A binder at this site faces a mixed surface, where exposed nonpolar side chains lie among lysines, arginines and aspartates. It has to cover the oily patches without stranding the charges around them. The target is the addiction module antitoxin RelB from Desulfobacterales, and the binder is a helical minibinder of 64 residues. All structures and binding outcomes here come from computation, not measurement.

Target: MAYRLIYHADVKNTDLPKIDNKNKAMIKRAIKEHLAMQPEKYGSPLRRTLKGYWKLRVGDYRVIFKISGYDIFILGIMNRKSVYSQINKRVVVQ

Starting binder: MDEDEIFIVALLLLREMGGDKEAFKRALAKFAREGSIEPFKEPIKKIGNITEEELKEVLRFFLQ

Each trial mutates the incumbent, the best design so far. Residues belong to the binder unless marked as the target's.

## Trial 1: E3W/L14V

The E3W/L14V variant's affinity is estimated to be close to the incumbent's, so neither mutation is kept. Both lie in helix 1. E3 forms a salt bridge with target R80, whereas tryptophan spreads over target R62, M78, N79, R80 and V83. Position 14 moves from target Q86 to V91 as the pose shifts. New packing may offset the lost charge pair.

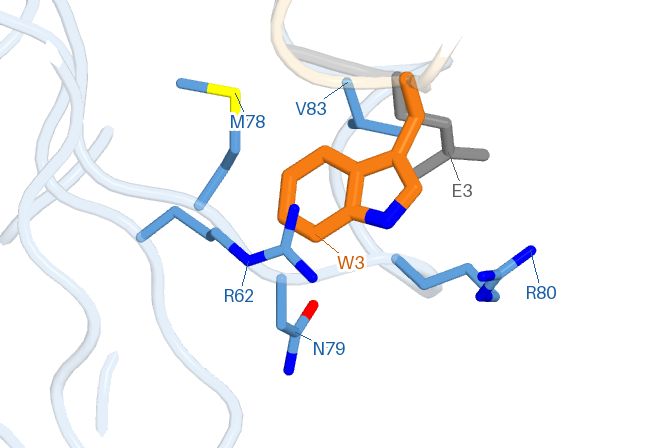
E3W near target R62, M78, N79, R80 and V83, with the old binder laid onto the new pose; old side chains are gray, new ones orange and target residues blue. The close-ups each come from a single predicted structure, whose polar contacts are dashed; some don't hold up in repeat predictions, and the text doesn't count them.

## Trial 2: M1N/E3D

One would expect M1N/E3D to bind about as tightly as the incumbent, which stays. Asparagine gives up the N-terminal methionine's contact with target T49, while the shorter aspartate still pairs with target R80. Nearby, E5 gains hydrogen bonds to the backbone of target R47 and R48, perhaps compensating.

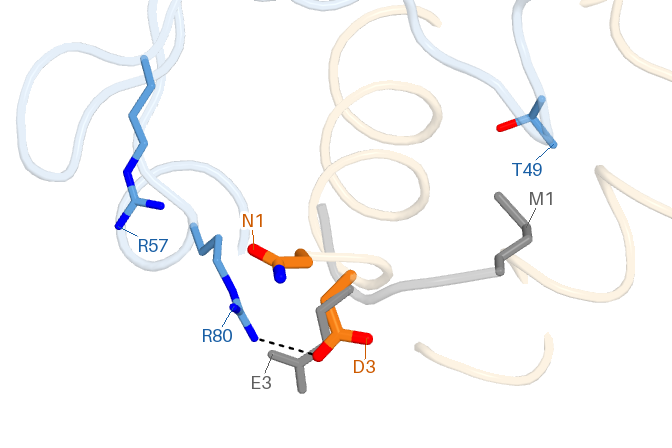
M1N/E3D with target T49, R57 and R80.

## Trial 3: D4N/L11Y

Modeling suggests that the binder gains affinity upon D4N/L11Y, making this the new incumbent. In helix 1, D4 trades salt bridges with target K55 and R62 for asparagine's packing on the lysine and hydrogen bond to the arginine. Tyrosine keeps L11's contacts with target G76 and M78, extends to I64 and V83, and hydrogen-bonds to target D15. A ring with a polar tip plausibly suits this nonpolar patch with an acidic edge, though neither mutation is tested alone.

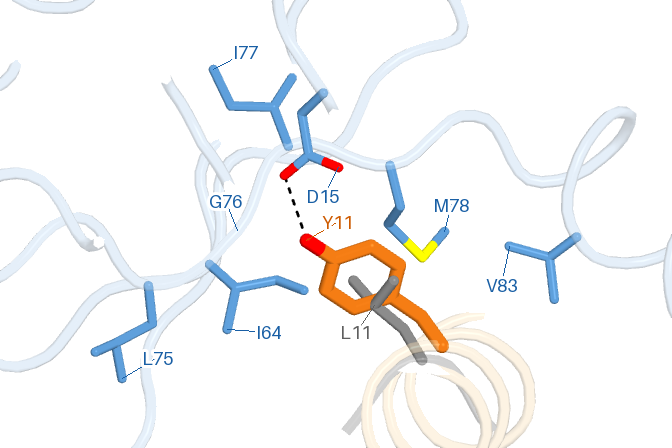
L11Y with target D15, I64, G76, M78 and V83.

## Trial 4: E54D/F62R

After E54D/F62R, predicted affinity is far lower, and the pair is dropped. In the incumbent's helix 4, E54 hydrogen-bonds to target T49, and F62 rests against target Y84 and I87. The variant cannot be placed reliably, so explanations are tentative: aspartate may fall short, and arginine brings charge to a nonpolar contact.

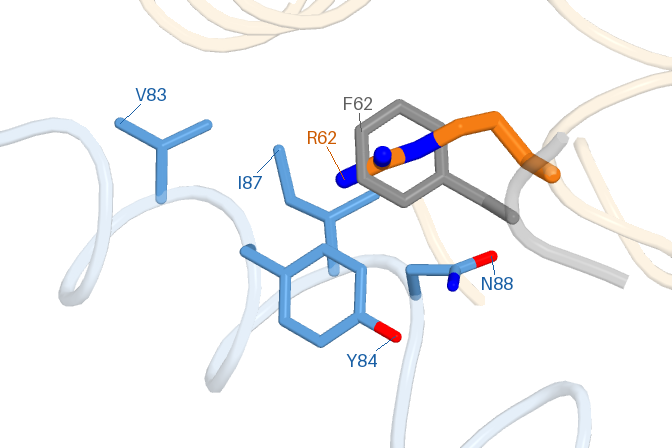
F62R with target V83, Y84, I87 and N88.

## Trial 5: R33E/F62V

The R33E/F62V variant's affinity is estimated to be far below the incumbent's, and it is discarded. Its binding position is uncertain. R33, in helix 2, has no lasting target contact to lose. Valine is nonpolar but may be too small to replace F62 against target Y84 and I87, although the charge reversal could also matter.

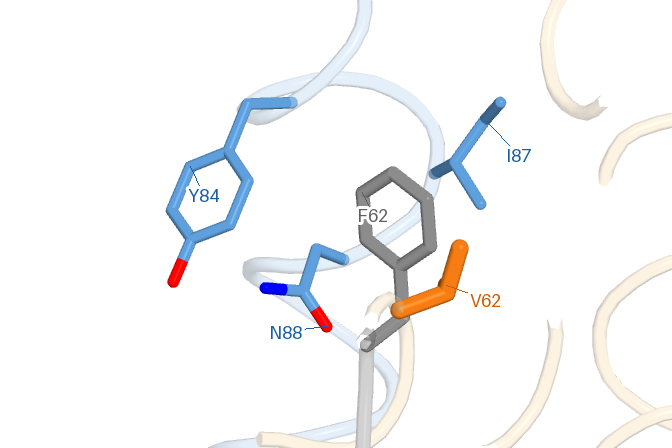
F62V with target Y84, I87 and N88.

## Trial 6: L14F/R15Q

One would expect L14F/R15Q to bind far more weakly than the incumbent, which remains. In helix 1, L14 touches target Q86, while R15 lies against target H8, pairs with target D10 and hydrogen-bonds to the backbone of target L75. No dependable pose emerges. Glutamine cannot form that salt bridge, and phenylalanine may crowd its neighbors.

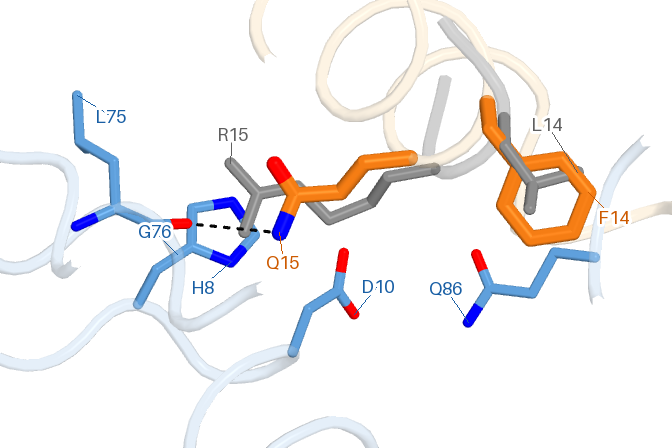
L14F/R15Q with target H8, D10, L75, G76 and Q86.

## Trial 7: R15E/L63I

Modeling suggests a large loss of affinity upon R15E/L63I, so the incumbent stands. The binder adopts a different pose, with none of R15's contacts taken over by glutamate. An acid would plausibly be repelled by target D10. Position 63, in helix 4, makes no persistent contact before or after, but its effect cannot be separated out.

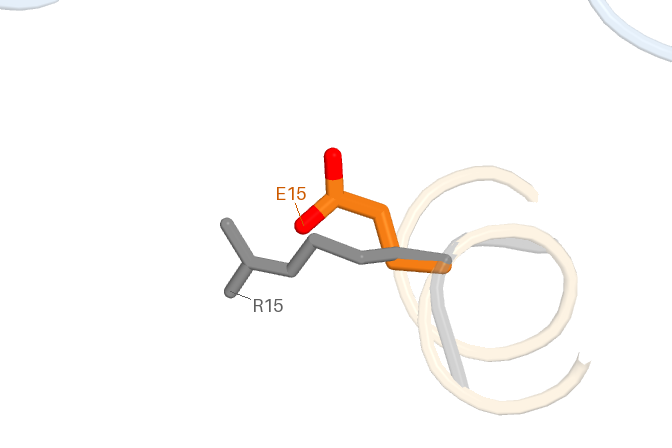
R15E, with the old binder laid onto the new pose and no target residue near enough to draw.

## Trial 8: M1G

After M1G, predicted affinity is lower, and methionine is retained. Glycine loses the terminal contact with target T49, and E54's hydrogen bond to that threonine also disappears, although E5 bonds to it instead. The M1N/E3D variant loses the same interactions without an overall penalty, so contacts alone do not explain this result. Glycine's flexibility may contribute.

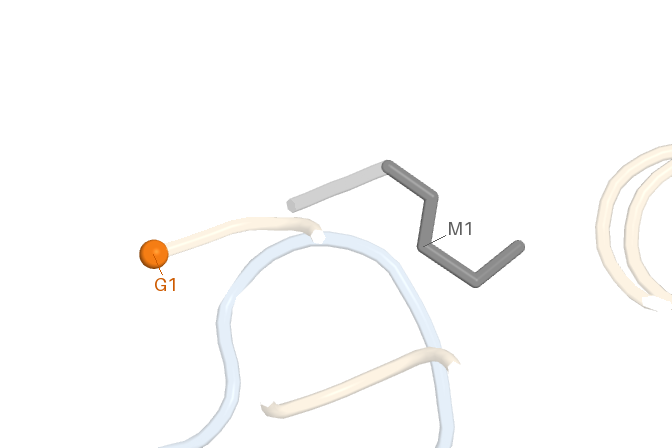
M1G, with the old binder laid onto the new pose and no target residue within drawing range.

## Trial 9: K21P

The K21P variant's affinity is estimated to be higher than the incumbent's, and it takes over. Lysine and proline both touch target Q86, so the contacts offer no explanation. Position 21 lies at the start of helix 2, where proline can fit and may stiffen the backbone. Removing a positive charge near a basic target could also help.

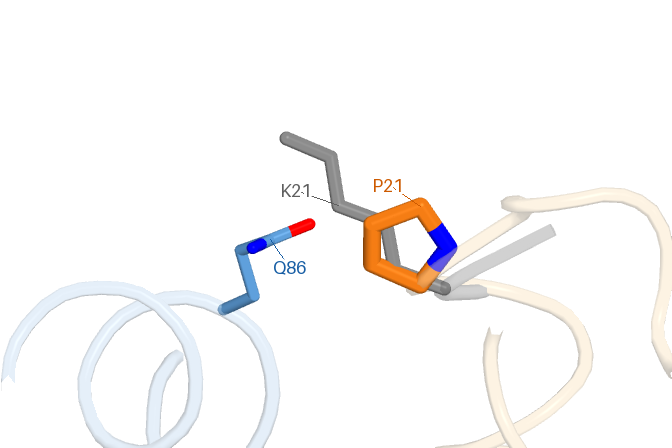
K21P beside target Q86.

## Trial 10: A10Y/L63I

One would expect A10Y/L63I to bind far more weakly than the incumbent, and it is set aside. A10, in helix 1, only grazes target V83 and I87, while tyrosine packs against V83 and hydrogen-bonds to target Q86. Position 63 loses a faint contact with target V91. Elsewhere, N4 loses its bond to target R62, and P21 leaves target Q86. These losses may outweigh the gains, and branched isoleucine may disturb helix 4.

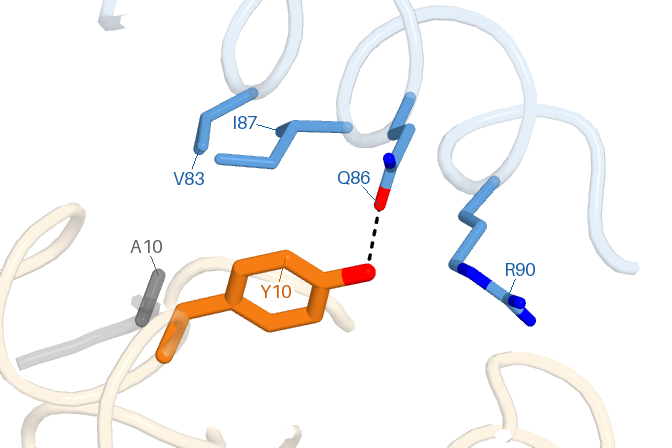
A10Y with target V83, Q86, I87 and R90.

## Trial 11: L14P/F62K

Modeling suggests that the binder loses much of its affinity upon L14P/F62K, so neither is adopted. In the incumbent, L14 meets target Q86 and F62 covers target I87; the variant has no trustworthy placement. Proline this far into helix 1 probably breaks backbone hydrogen bonding, and lysine is a poor partner for isoleucine. Either could suffice.

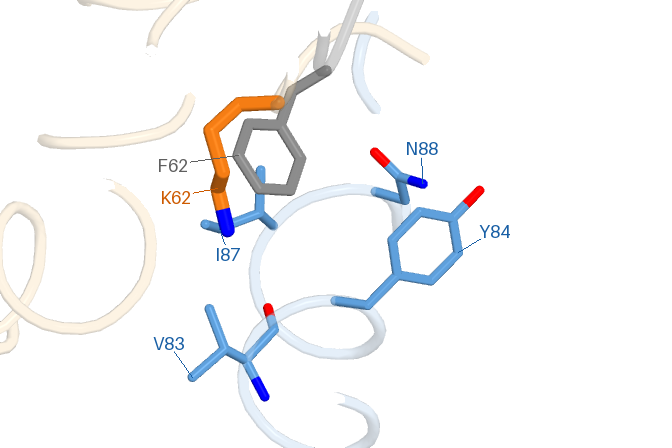
F62K with target V83, Y84, I87 and N88, the variant laid onto the earlier design's pose.

## Trial 12: Y11T/I47K

After Y11T/I47K, predicted affinity is far lower, leaving the incumbent in place. The modeled pose is unreliable. Threonine is probably too short to reproduce Y11's reach across target I64, G76 and M78 to D15. I47, in helix 3, has a backbone hydrogen bond with target Y53, which lysine could keep in principle, though its charge might upset local packing.

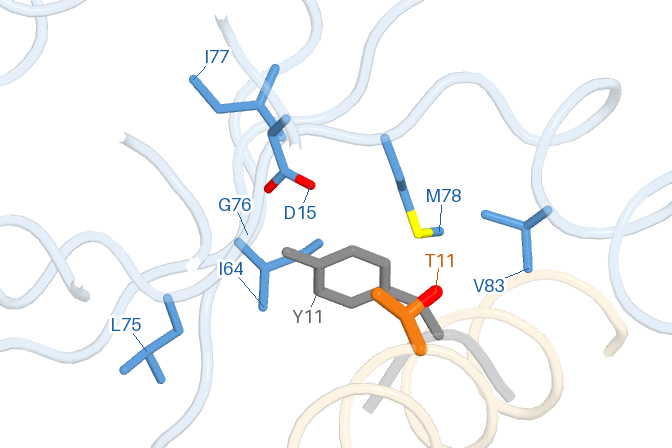
Y11T with target D15, I64, G76, M78 and V83.

## Trial 13: I8N

The I8N variant's affinity is estimated to be far lower than the incumbent's, so isoleucine stays. I8, in helix 1, nestles among target L46, K55, I64 and M78, and with asparagine no convincing complex forms. This lone mutation suggests that the largely nonpolar pocket cannot repay the cost of stripping water from an amide.

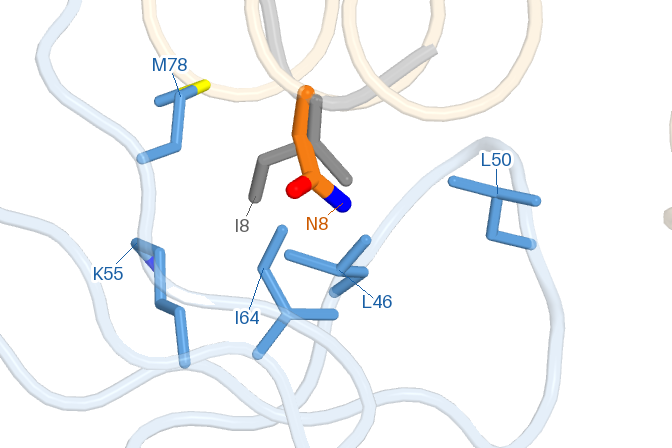
I8N with target L46, L50, K55, I64 and M78, the variant laid onto the earlier design's pose.

## Trial 14: M1Q/Y11F

One would expect M1Q/Y11F to bind more weakly than the incumbent, and it is not kept. Glutamine leaves target T49 and just brushes target R48. Phenylalanine still covers target I64, G76 and M78 but lacks the hydroxyl that bonds to target D15. That bond may matter, but because M1G alone also lowers predicted affinity, position 1 could share responsibility.

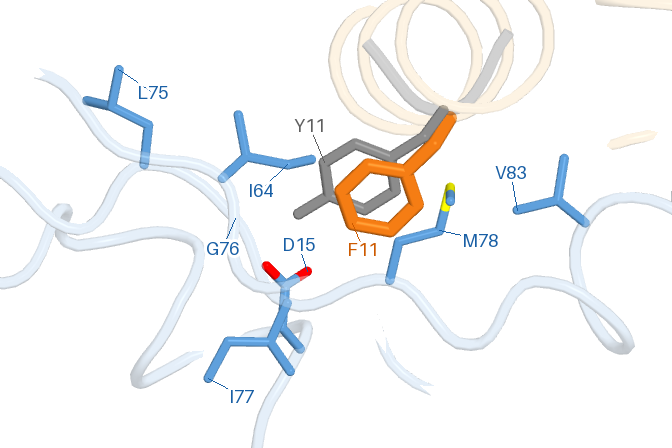
Y11F with target D15, I64, G76, I77, M78 and V83.

## Trial 15: E3A/F7N

Modeling suggests a steep fall in affinity upon E3A/F7N, and the incumbent holds. Alanine forfeits E3's salt bridge with target R80. A turn along helix 1, F7 spans target M78, R80, V83 and Y84, whereas asparagine reaches only Y84. Since E3W/L14V tolerates losing the salt bridge, the missing ring is the likelier cause, though alanine also lacks tryptophan's packing.

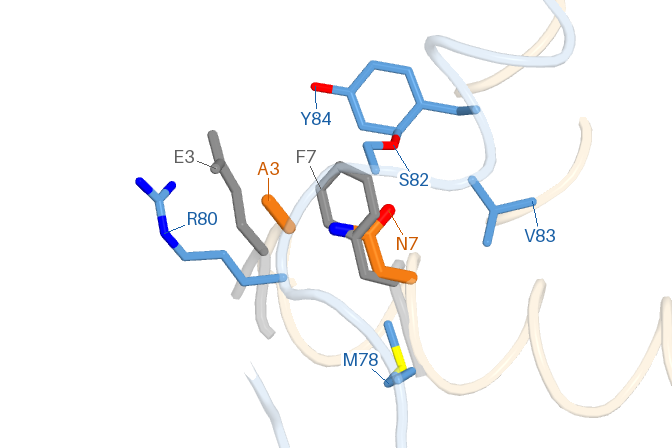
E3A/F7N with target M78, R80, S82, V83 and Y84.

## Trial 16: Y11R/E54L

After Y11R/E54L, predicted affinity is far lower, and both mutations are dropped. The variant's orientation is unresolved. Arginine might pair with target D15, but it would bring charge into the nonpolar patch that Y11 covers. Leucine cannot reproduce E54's side-chain hydrogen bond to target T49.

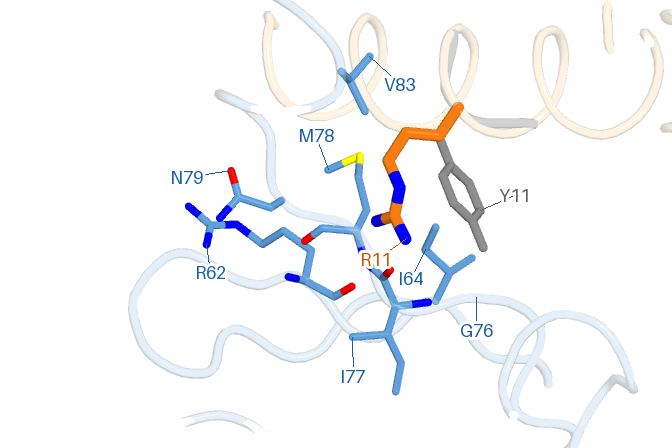
Y11R with target R62, I64, G76, M78 and V83, the variant laid onto the earlier design's pose.

## Trial 17: V9Q

The V9Q variant's affinity is estimated to be far below the incumbent's, so valine remains. Glutamine keeps this helix 1 position against target L50 and adds a hydrogen bond to target T49. However, N4 loses its bond to target R62, and E5 loses contact with target L46 and the backbone of R47. Despite new salt bridges elsewhere, the longer polar side chain appears to unsettle how the helix sits.

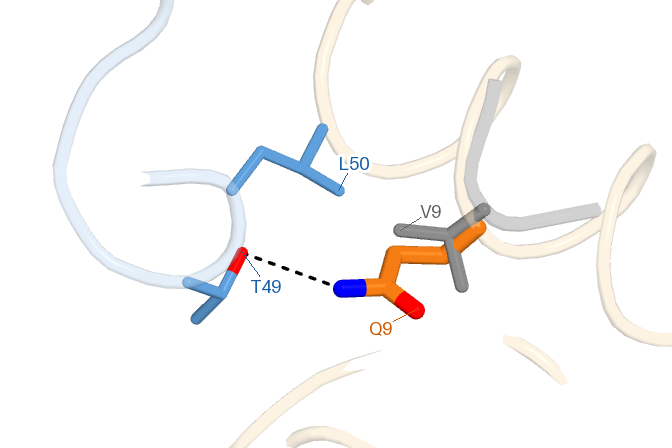
V9Q with target T49 and L50.

## Trial 18: N4D/A10Y

One would expect N4D/A10Y to bind far more tightly than the incumbent, which it replaces. Restoring aspartate turns N4's neutral contacts with target K55, R62 and R80 into salt bridges. Tyrosine, where alanine hardly reaches, packs against target V83 and I87 and hydrogen-bonds to target Q86. A10Y also appears in trial 10, with the opposite outcome, so its partner mutation evidently matters. Neither change here can take sole credit.

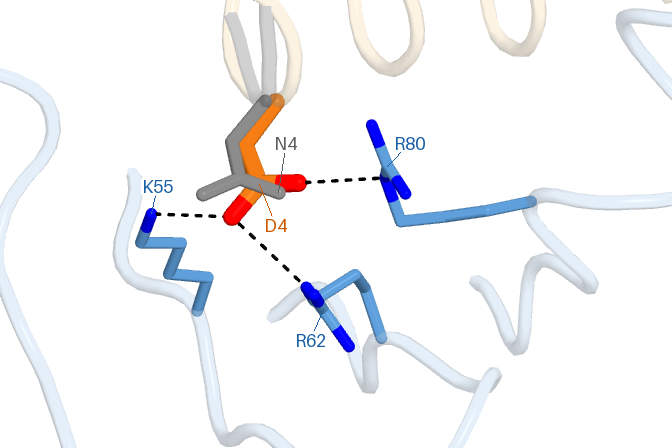
N4D with target K55, R62 and R80.

## What the predictions favor

The best design overall comes from trial 18. It carries A10Y/L11Y/K21P relative to the start, with position 4 back at aspartate. Its predicted affinity is far higher than the starting binder's, and its interface is modeled with confidence.

Final binder: MDEDEIFIVYYLLLREMGGDPEAFKRALAKFAREGSIEPFKEPIKKIGNITEEELKEVLRFFLQ

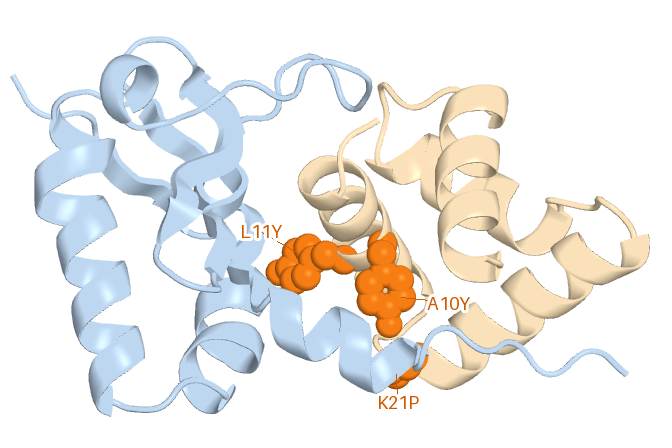
The final complex, with the target pale blue, the binder pale orange and side chains that differ from the start as orange spheres.

The predictions favor an interface carried by helix 1. The clearest evidence, from single mutations, supports nonpolar I8 in the pocket of target L46, I64 and M78, and compact V9 against target L50. Single mutations also favor proline at 21 and methionine over glycine at 1.

Paired mutations suggest aromatic rings at 7 and 62 over the target helix bearing V83, Y84 and I87. They also point to tyrosines at 10 and 11, which cover nonpolar surface while bonding to target Q86 and D15, respectively. Around this core, the models favor complementary charges: D4 facing target K55, R62 and R80, and R15 facing target D10. Position 3 appears more tolerant.

The predictions argue against polar amides at 7, 8 or 9, small or charged replacements at 11 or 62, removing the positive charge at 15, and proline late in helix 1. L63I and replacements of E54 occur only in poorly performing pairs, so they also warrant caution.